# Minibinder mutations against Aliidiomarina CinA

The target is damage-inducible protein CinA from Aliidiomarina.

Target sequence: MTAQKIPAITDSVAKLAEQLQAKDWLLATAESCTGGGVACACTDRPGSSAWFQGSVVSYSNQVKTDVLGVADVVLEQHGAVSVECAQAMARGAQLLLQTAVAVSTTGVAGPDGGTRAKPVGMVCFGFAIGKKLYSDIQYFNGDRQQIRAQACAHALAKLSFYLSEK

Starting binder sequence: GREAYQRLKKLRKRFLADAQAILNELDEEDEDGDGNRHHREDGEEVMEFFKQIMLAMDEALERMEKELKKQ

Predicted starting complex, target first:
Amino acid sequence: MTAQKIPAITDSVAKLAEQLQAKDWLLATAESCTGGGVACACTDRPGSSAWFQGSVVSYSNQVKTDVLGVADVVLEQHGAVSVECAQAMARGAQLLLQTAVAVSTTGVAGPDGGTRAKPVGMVCFGFAIGKKLYSDIQYFNGDRQQIRAQACAHALAKLSFYLSEK
Amino acid sequence: GREAYQRLKKLRKRFLADAQAILNELDEEDEDGDGNRHHREDGEEVMEFFKQIMLAMDEALERMEKELKKQ
């Protein structure tokens, strides 16, 4: 298995700060398996309050439904680790936190909890940009900490990519 | 009272889920005309309307909470 060539997280954050401020846009995050790591990376940059709005760490399914408005049927039919759930998480954060942009993470960080269909290292991402929804699936190698770090870096790099194409 | 406060909290939760469903349906209708400014503007206007509804619900909940604390 290969790690994707993911830009350094600080480079992605710097580019996102530039892209979001150019549009006067705010970013919200909705995190499950990354546990707040995406928000932490954003706020590590001084001045992030100009473009970073806030985060919901929806670790349990109950928080996904109660706080982010992920429909019960999404969790029943697709599970929490799914692009459908990731998209609902991102849209929920976007609406709840009043932002133009939101990114979400939900996956299996391990060491346990994987299945054949959803193995350890599988992470789904949702991206809400204006009214548009995008998703992505990645399969990361490594231990729990490495999987979570790669997911954080990928989320921000991919968001920057989508903002470049808009 | 407290019962009305709890009911409004439940309504807000349900609204957020329903708002997502509506926005997803609007994206599906926009699929054939993707890039059409008319269709995109409709979805953006609805989303901004939903954000305003969320804000109004939050303000109402705040006022109710303040009234409950006076009692």

All structures and outcomes here are computed predictions, and none has been tested in the laboratory.

## K13->Q, D30->L and L55->V

In the starting binder, K13 and D30 on helix 1 form salt bridges with target D66 and K131, respectively, while L55 on helix 2 grazes target Q98. The modelled interaction gets weaker with these mutations, so the starting binder remains the working design. The candidate has no reliable placement on the target. Losing two charge pairs is a plausible cause, but no mutation is isolated.

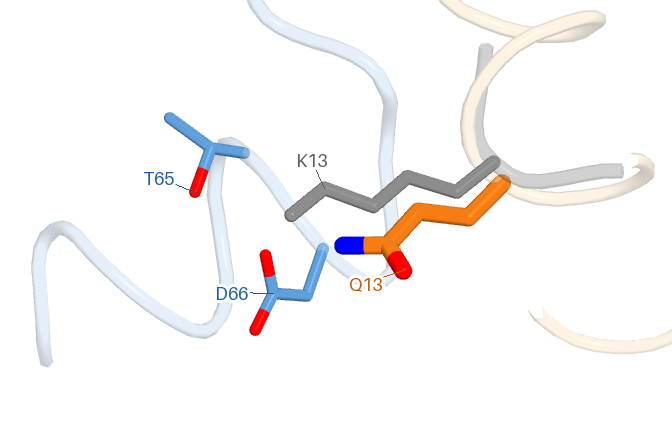
K13->Q near target T65 and D66, with the old side chain in gray, the new one in orange and target residues in blue. Each close-up shows one of several predicted models, with close polar atoms joined by dashes; only those that persist from model to model count as bonds in the text.

## D27->N and M47->A

Binder D27 on helix 1 pairs with target K131, and binder M47 on helix 2 rests against target G130 and K131. The candidate scores far below the working design and is dropped. Its binding geometry is uncertain, though alanine probably leaves a gap where methionine covers the target loop.

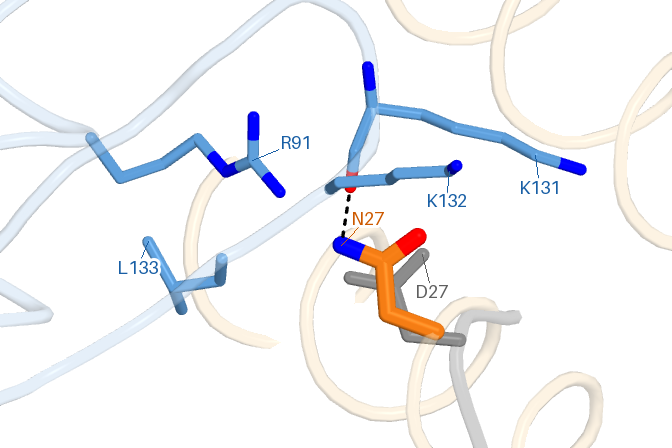
D27->N beside target R91, K131, K132 and L133.

## L23->W, D27->I and M47->E

Binder L23 on helix 1 lies against target R91 and L95, while D27 and M47 both reach target K131. These mutations are expected to hurt badly, and none is kept. No dependable complex emerges. Tryptophan may be too bulky for the space, and glutamate may be a poor substitute for methionine's nonpolar surface.

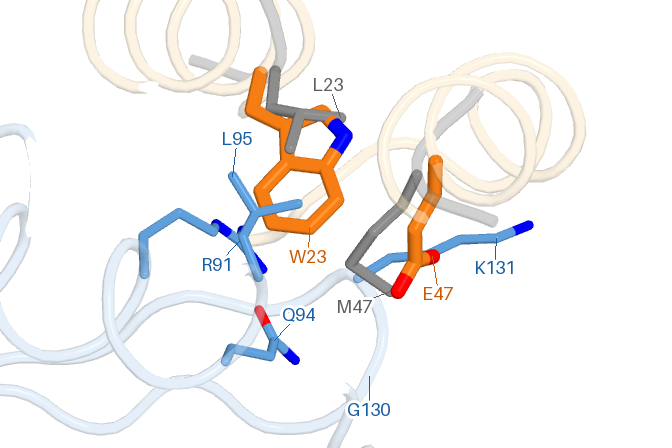
M47->E and L23->W with target R91, Q94, L95, G130 and K131.

## L16->E, R40->W and E44->W

Binder L16 on helix 1 sits against target L68, G69 and L95. On helix 2, R40 touches target K131 and lies near the like charge of target K166, while binder E44 touches K131 and hydrogen-bonds to its backbone. Predicted affinity falls sharply, and the working design stands. The candidate's position is unresolved, but burying a carboxylate against two leucines is likely to be costly.

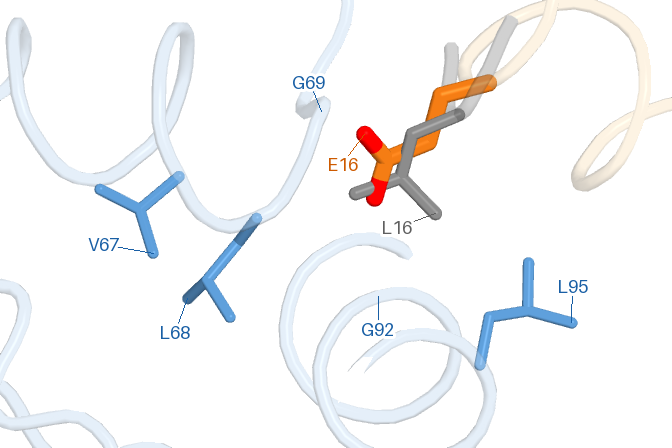
L16->E among target V67, L68, G69, G92 and L95.

## A17->I and R40->E

Binder A17 on helix 1 touches target G69 in a loop, and binder R40 places a positive charge by target K131 and K166. The modelled interaction gets stronger, and both mutations enter the working design.

I17 keeps the G69 contact and extends to target A71. E40 still touches K131 and adds a salt bridge with target K132. Both fuller coverage of the loop and an acid facing the lysines make chemical sense, and their shares of the gain cannot be separated.

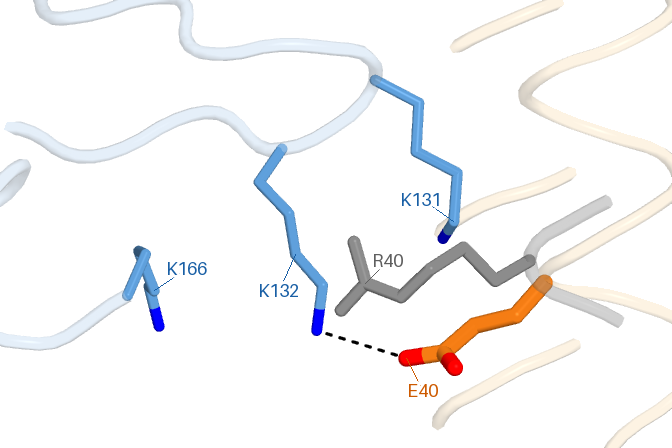
R40->E with target K131, K132 and K166.

## K13->E, L23->H and E44->A

Binder K13 pairs with target D66, L23 meets target R91 and L95, and E44 leans on target K131. This combination is expected to reduce affinity greatly and is discarded. Without a trustworthy pose the reasons are tentative: E13 would face another acid, and H23 would bring polar atoms into a spot filled by leucine.

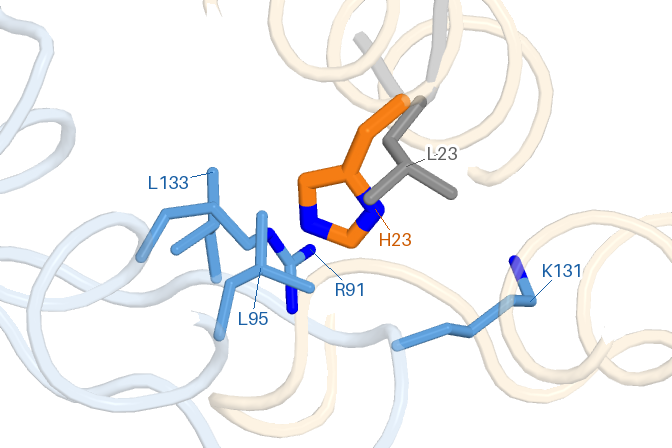
L23->H, overlaid on the earlier design's pose, with target R91, L95, K131 and L133.

## D27->W, G43->A and K51->Y

Binder D27 now bridges to target R91 and K131. On helix 2, G43 only brushes K131, while binder K51 lies against target Q98, hydrogen-bonds to it through its own backbone, and also bonds to the backbone of target T99. The candidate scores far below the working design, which is retained. It cannot be placed reliably. Two new aromatic rings may be hard to accommodate, but no contacts confirm this.

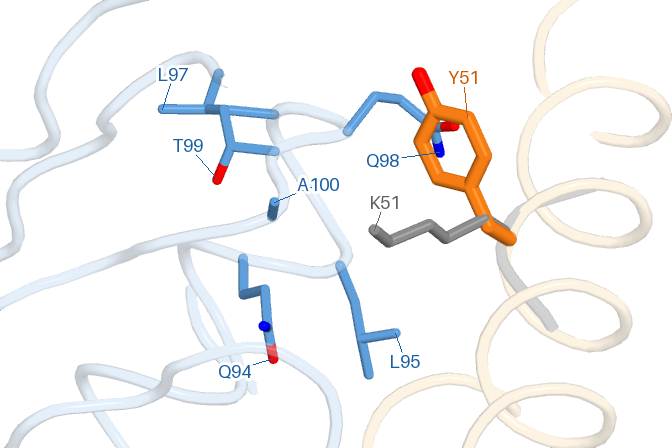
K51->Y, superimposed on the earlier design's pose, near target Q94, L95, Q98 and T99.

## E44->T

In the working design, binder E44 rests against target K131. Predicted affinity is about the same with threonine, and the mutation is not adopted. T44 hardly reaches the lysine, which suggests that close packing at this position contributes little at this stage.

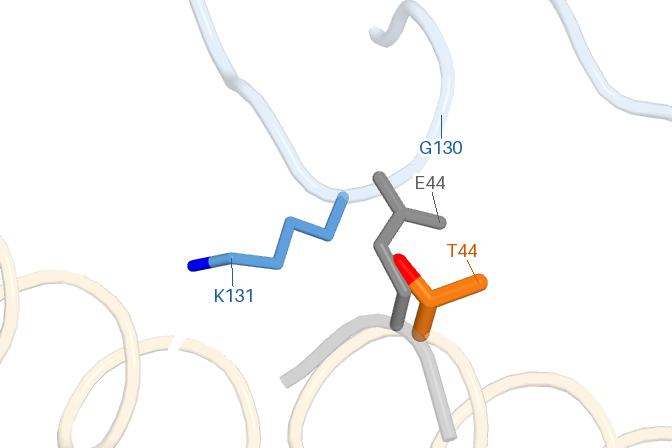
E44->T beside target G130 and K131.

## K13->Q, A19->Y and L55->A

Binder K13 holds the salt bridge to target D66, A19 on helix 1 just reaches target L95, and L55 contacts target Q98. The modelled interaction gets much weaker, so all three mutations are dropped. No clear binding arrangement is found. Every candidate that replaces K13 has lost ground, which fits a useful salt bridge, although each also carries other mutations.

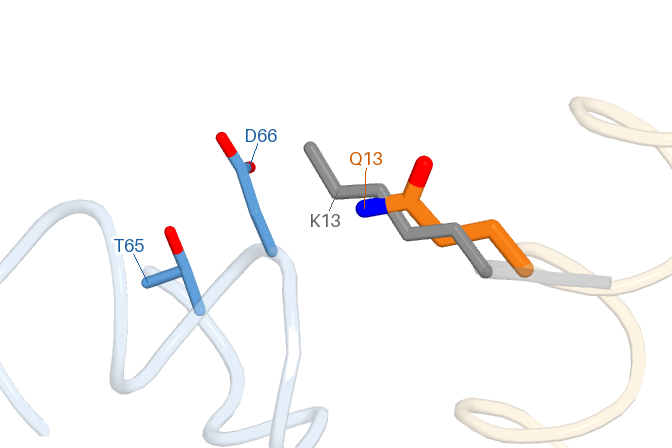
K13->Q, laid onto the earlier design's pose, with target T65 and D66.

## L16->I and I17->E

Binder L16 contacts target L68, G69 and L95, and its neighbour I17 covers target G69 and A71. The pair of mutations is expected to hurt and is not kept.

I16 retains only G69, whereas E17 touches the same residues as before. Binder M47 also shifts from target G130 to Q94. Isoleucine branches closer to the backbone than leucine and apparently fits the target's leucines less well, though the new charge at 17 may also matter.

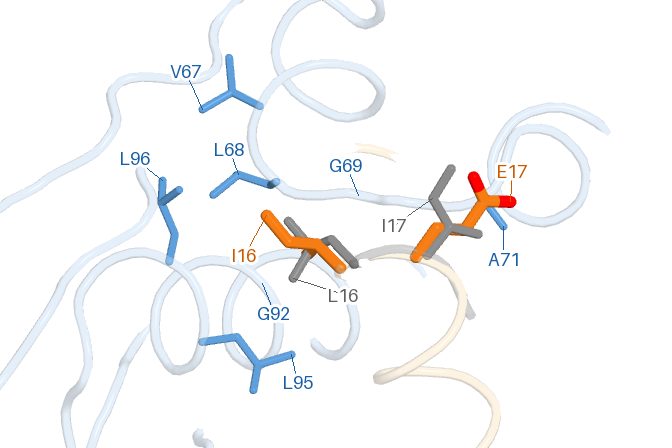
L16->I and I17->E with target L68, G69, A71, L95 and L96.

## E40->F, E44->Y and K51->P

Binder E40 pairs with target K132, both E40 and E44 touch target K131, and binder K51 hydrogen-bonds to target Q98 and T99. The candidate scores far below the working design and is set aside. Its placement is uncertain. Proline lacks the backbone NH that a helix relies on and may distort helix 2, while phenylalanine cannot maintain the salt bridge.

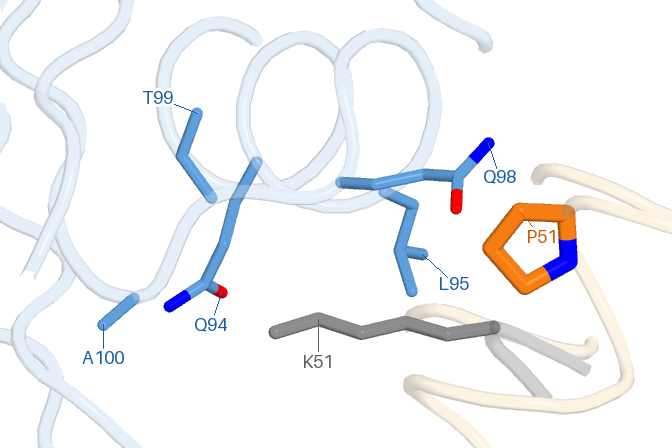
K51->P near target Q94, L95, Q98, T99 and A100.

## L55->F

Binder L55 lies against target Q98. Phenylalanine here is expected to reduce affinity, so leucine stays. Although larger, F55 makes only glancing contact with Q98, and binder K51 gains a contact with target L95. The rigid ring probably fits this edge of the site less well than leucine does.

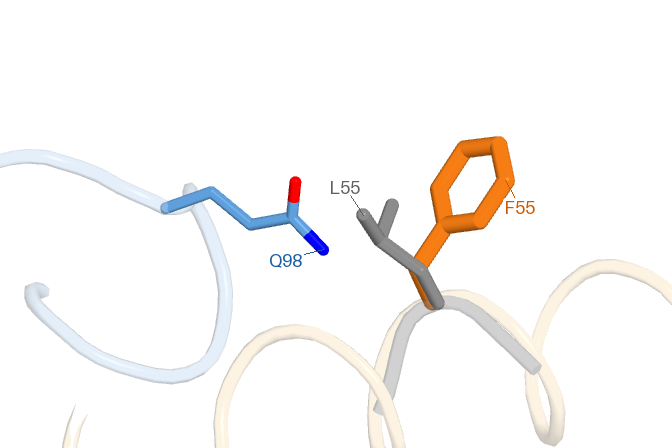
L55->F beside target Q98.

## E40->D and L55->Y

Binder E40 touches target K131 and bridges to target K132, while L55 meets target Q98. The modelled interaction gets weaker, leaving the working design unchanged.

The shorter D40 pairs with K131 instead, and binder D30 picks up K132. Y55 keeps the Q98 contact, and binder K51 reaches target L95. These contacts do not readily explain the loss, although it echoes the previous result with a ring at 55.

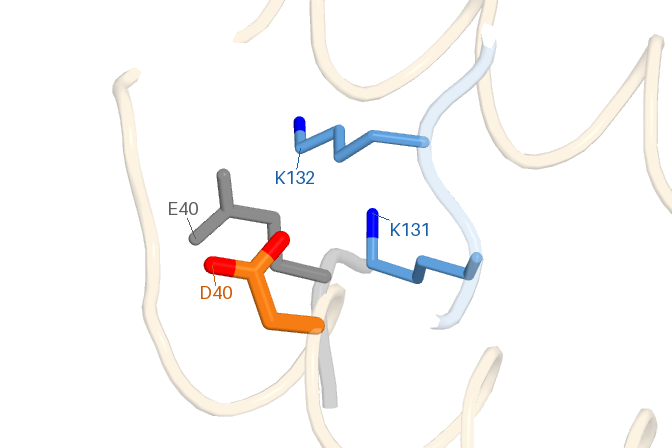
E40->D with target K131 and K132.

## Q20->N

Binder Q20 on helix 1 hydrogen-bonds to the backbone of target L68, G69 and A88, and presses against target A88 and R91. With asparagine, the candidate scores above the working design and replaces it.

N20 keeps all those interactions with a side chain one carbon shorter. Binder N24 now touches target L133, and binder D27 trades its salt bridges to target R91 and K131 for packing against target K132. The shorter amide may give up less flexibility on binding, or let the helix settle more favorably.

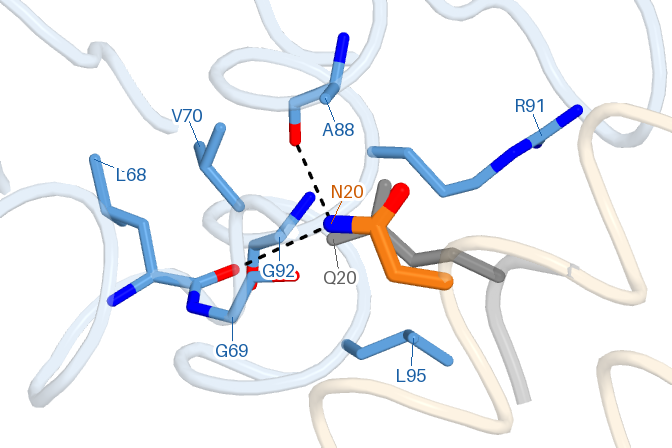
Q20->N among target L68, G69, V70, A88 and R91.

## N20->Q and D42->I

Binder N20 bonds to the target backbone at L68, G69 and A88, whereas D42 on helix 2 has no consistent contact with the target. Together these mutations are expected to hurt, and neither is carried forward.

Q20 makes the same bonds, and I42 stays out of contact. Binder K13 gains target T65 and binder D27 regains its bridge to target K131, but the packing of N24 and D27 on target L133 and K132 disappears. This largely reverses the previous step and supports a preference for asparagine, though an effect of I42 is not excluded.

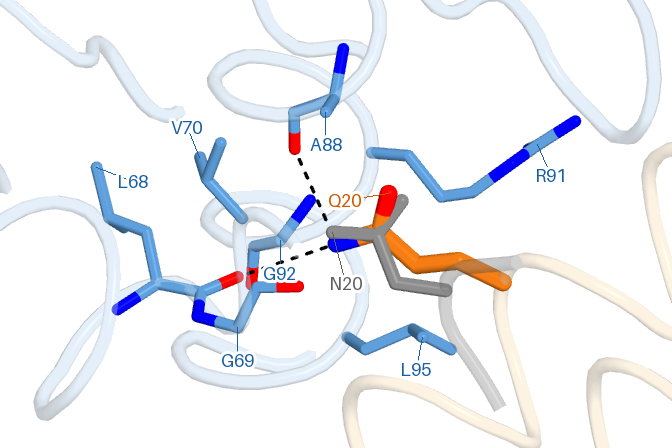
N20->Q among target L68, G69, V70, A88 and R91.

## K51->G and L55->Q

Binder K51 hydrogen-bonds to target Q98 and T99, and L55 now only skims Q98. The modelled interaction gets far weaker, and the candidate is dropped. There is no dependable pose to inspect. Glycine removes the side chain and favors helices poorly, so it may loosen helix 2, while glutamine makes position 55 more polar.

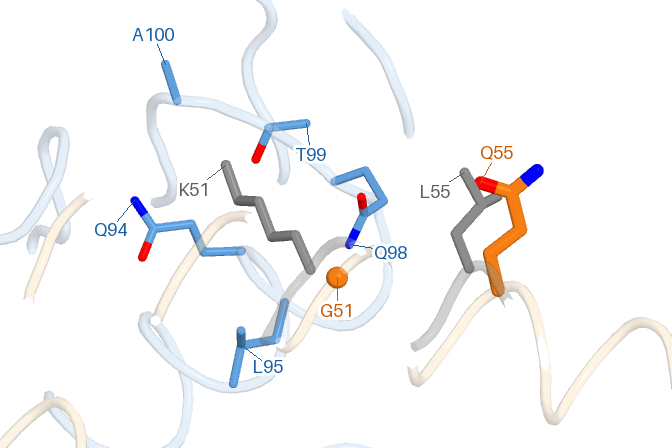
K51->G and L55->Q near target Q94, L95, Q98, T99 and A100.

## A21->Y and M47->Y

Binder A21 on helix 1 makes no lasting contact with the target, and M47 covers target G130 and K131. The two tyrosines are expected to enhance affinity, and both join the working design.

Y21 reaches target V73 and V74. Y47 keeps methionine's contacts, lies against target Q94, and hydrogen-bonds to Q94 and the G130 backbone. Either the added nonpolar coverage or the new hydrogen bonds could account for the gain. Binder K51 loses its contacts with target Q98 and T99, so these appear dispensable here.

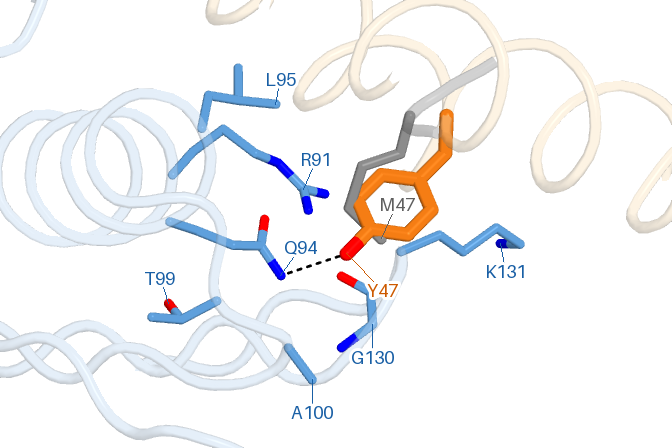
M47->Y with target R91, Q94, L95, G130 and K131.

## N24->L, D27->H and G43->I

On binder helix 1, N24 now hydrogen-bonds to target R91, and both N24 and D27 touch target L133. Binder G43 scarcely reaches target K131. The modelled interaction gets stronger, and all three mutations are kept.

L24 gives up the hydrogen bond and lightly brushes target V74, E84, Q87 and L133. H27 stays on L133 and hydrogen-bonds to Q87, while I43 settles against K131. Elsewhere in the binder, Y21 gains target A71, E44 forms a salt bridge with K131, and L23 loses target L95. The new bond and the closer enclosure of the lysine plausibly outweigh the losses, but no single mutation can be credited.

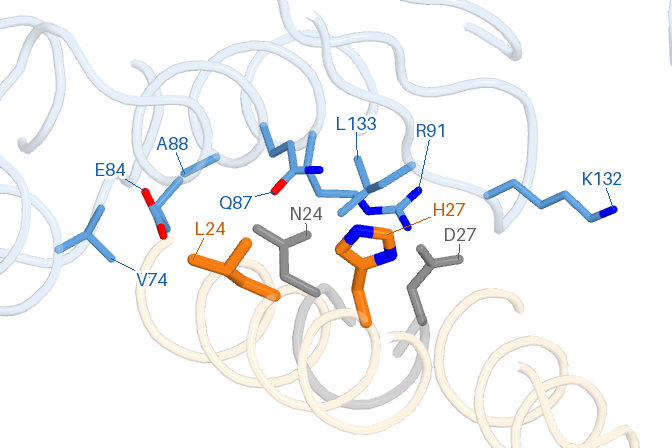
N24->L and D27->H with target V74, E84, Q87, R91 and L133.

## The final design

The last working design is the best overall and scores far above the start. It carries A17->I, Q20->N, A21->Y, N24->L, D27->H, R40->E, G43->I and M47->Y, and its interface is predicted with confidence.

Final binder sequence: GREAYQRLKKLRKRFLIDANYILLELHEEDEDGDGNRHHEEDIEEVYEFFKQIMLAMDEALERMEKELKKQ

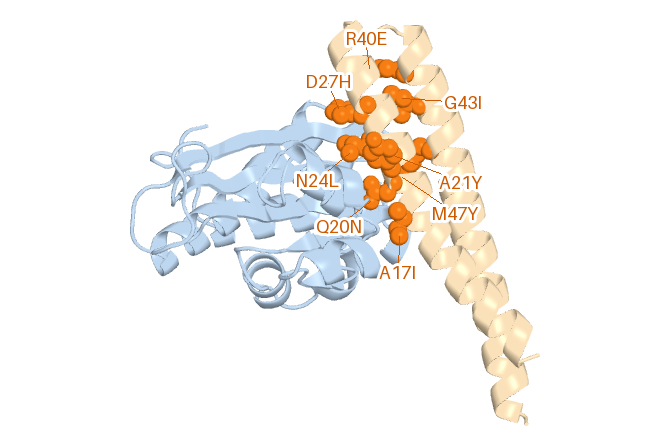
The whole final complex, with the target in pale blue, the binder in pale orange and side chains that differ from the start as orange spheres.

## What this target wants from a binder

On binder helix 1, the predictions favor a short amide surrounded by larger packing residues. N20 bonds to the target backbone at L68, G69 and A88, and is the only gain traced to a single mutation. Around it, L16 fits against target L68, L95 and L96, I17 covers target G69 and A71, Y21 lies over target A71, V73 and V74, and L23 meets target R91. Polar contacts flank this patch, with K13 pairing with target D66 and H27 bonding to target Q87.

On helix 2, they favor a ring that can hydrogen-bond at 47, facing target Q94, and a nonpolar side chain at 43 against target K131. Binder E44 pairs with that lysine, though threonine is tolerated in an earlier design. Binder M54 and D58 contact target L95 and Q98, respectively, but neither is varied. Glutamate at 40 seems better suited than arginine to the nearby target lysines, although it is not among the final contacts.

The predictions disfavor phenylalanine at 55 and glutamine at 20. Less certainly, because the evidence comes from combined mutations, they argue against replacing binder K13, L16, L23 or L55, putting a small or acidic residue at 47, or placing proline or glycine at 51.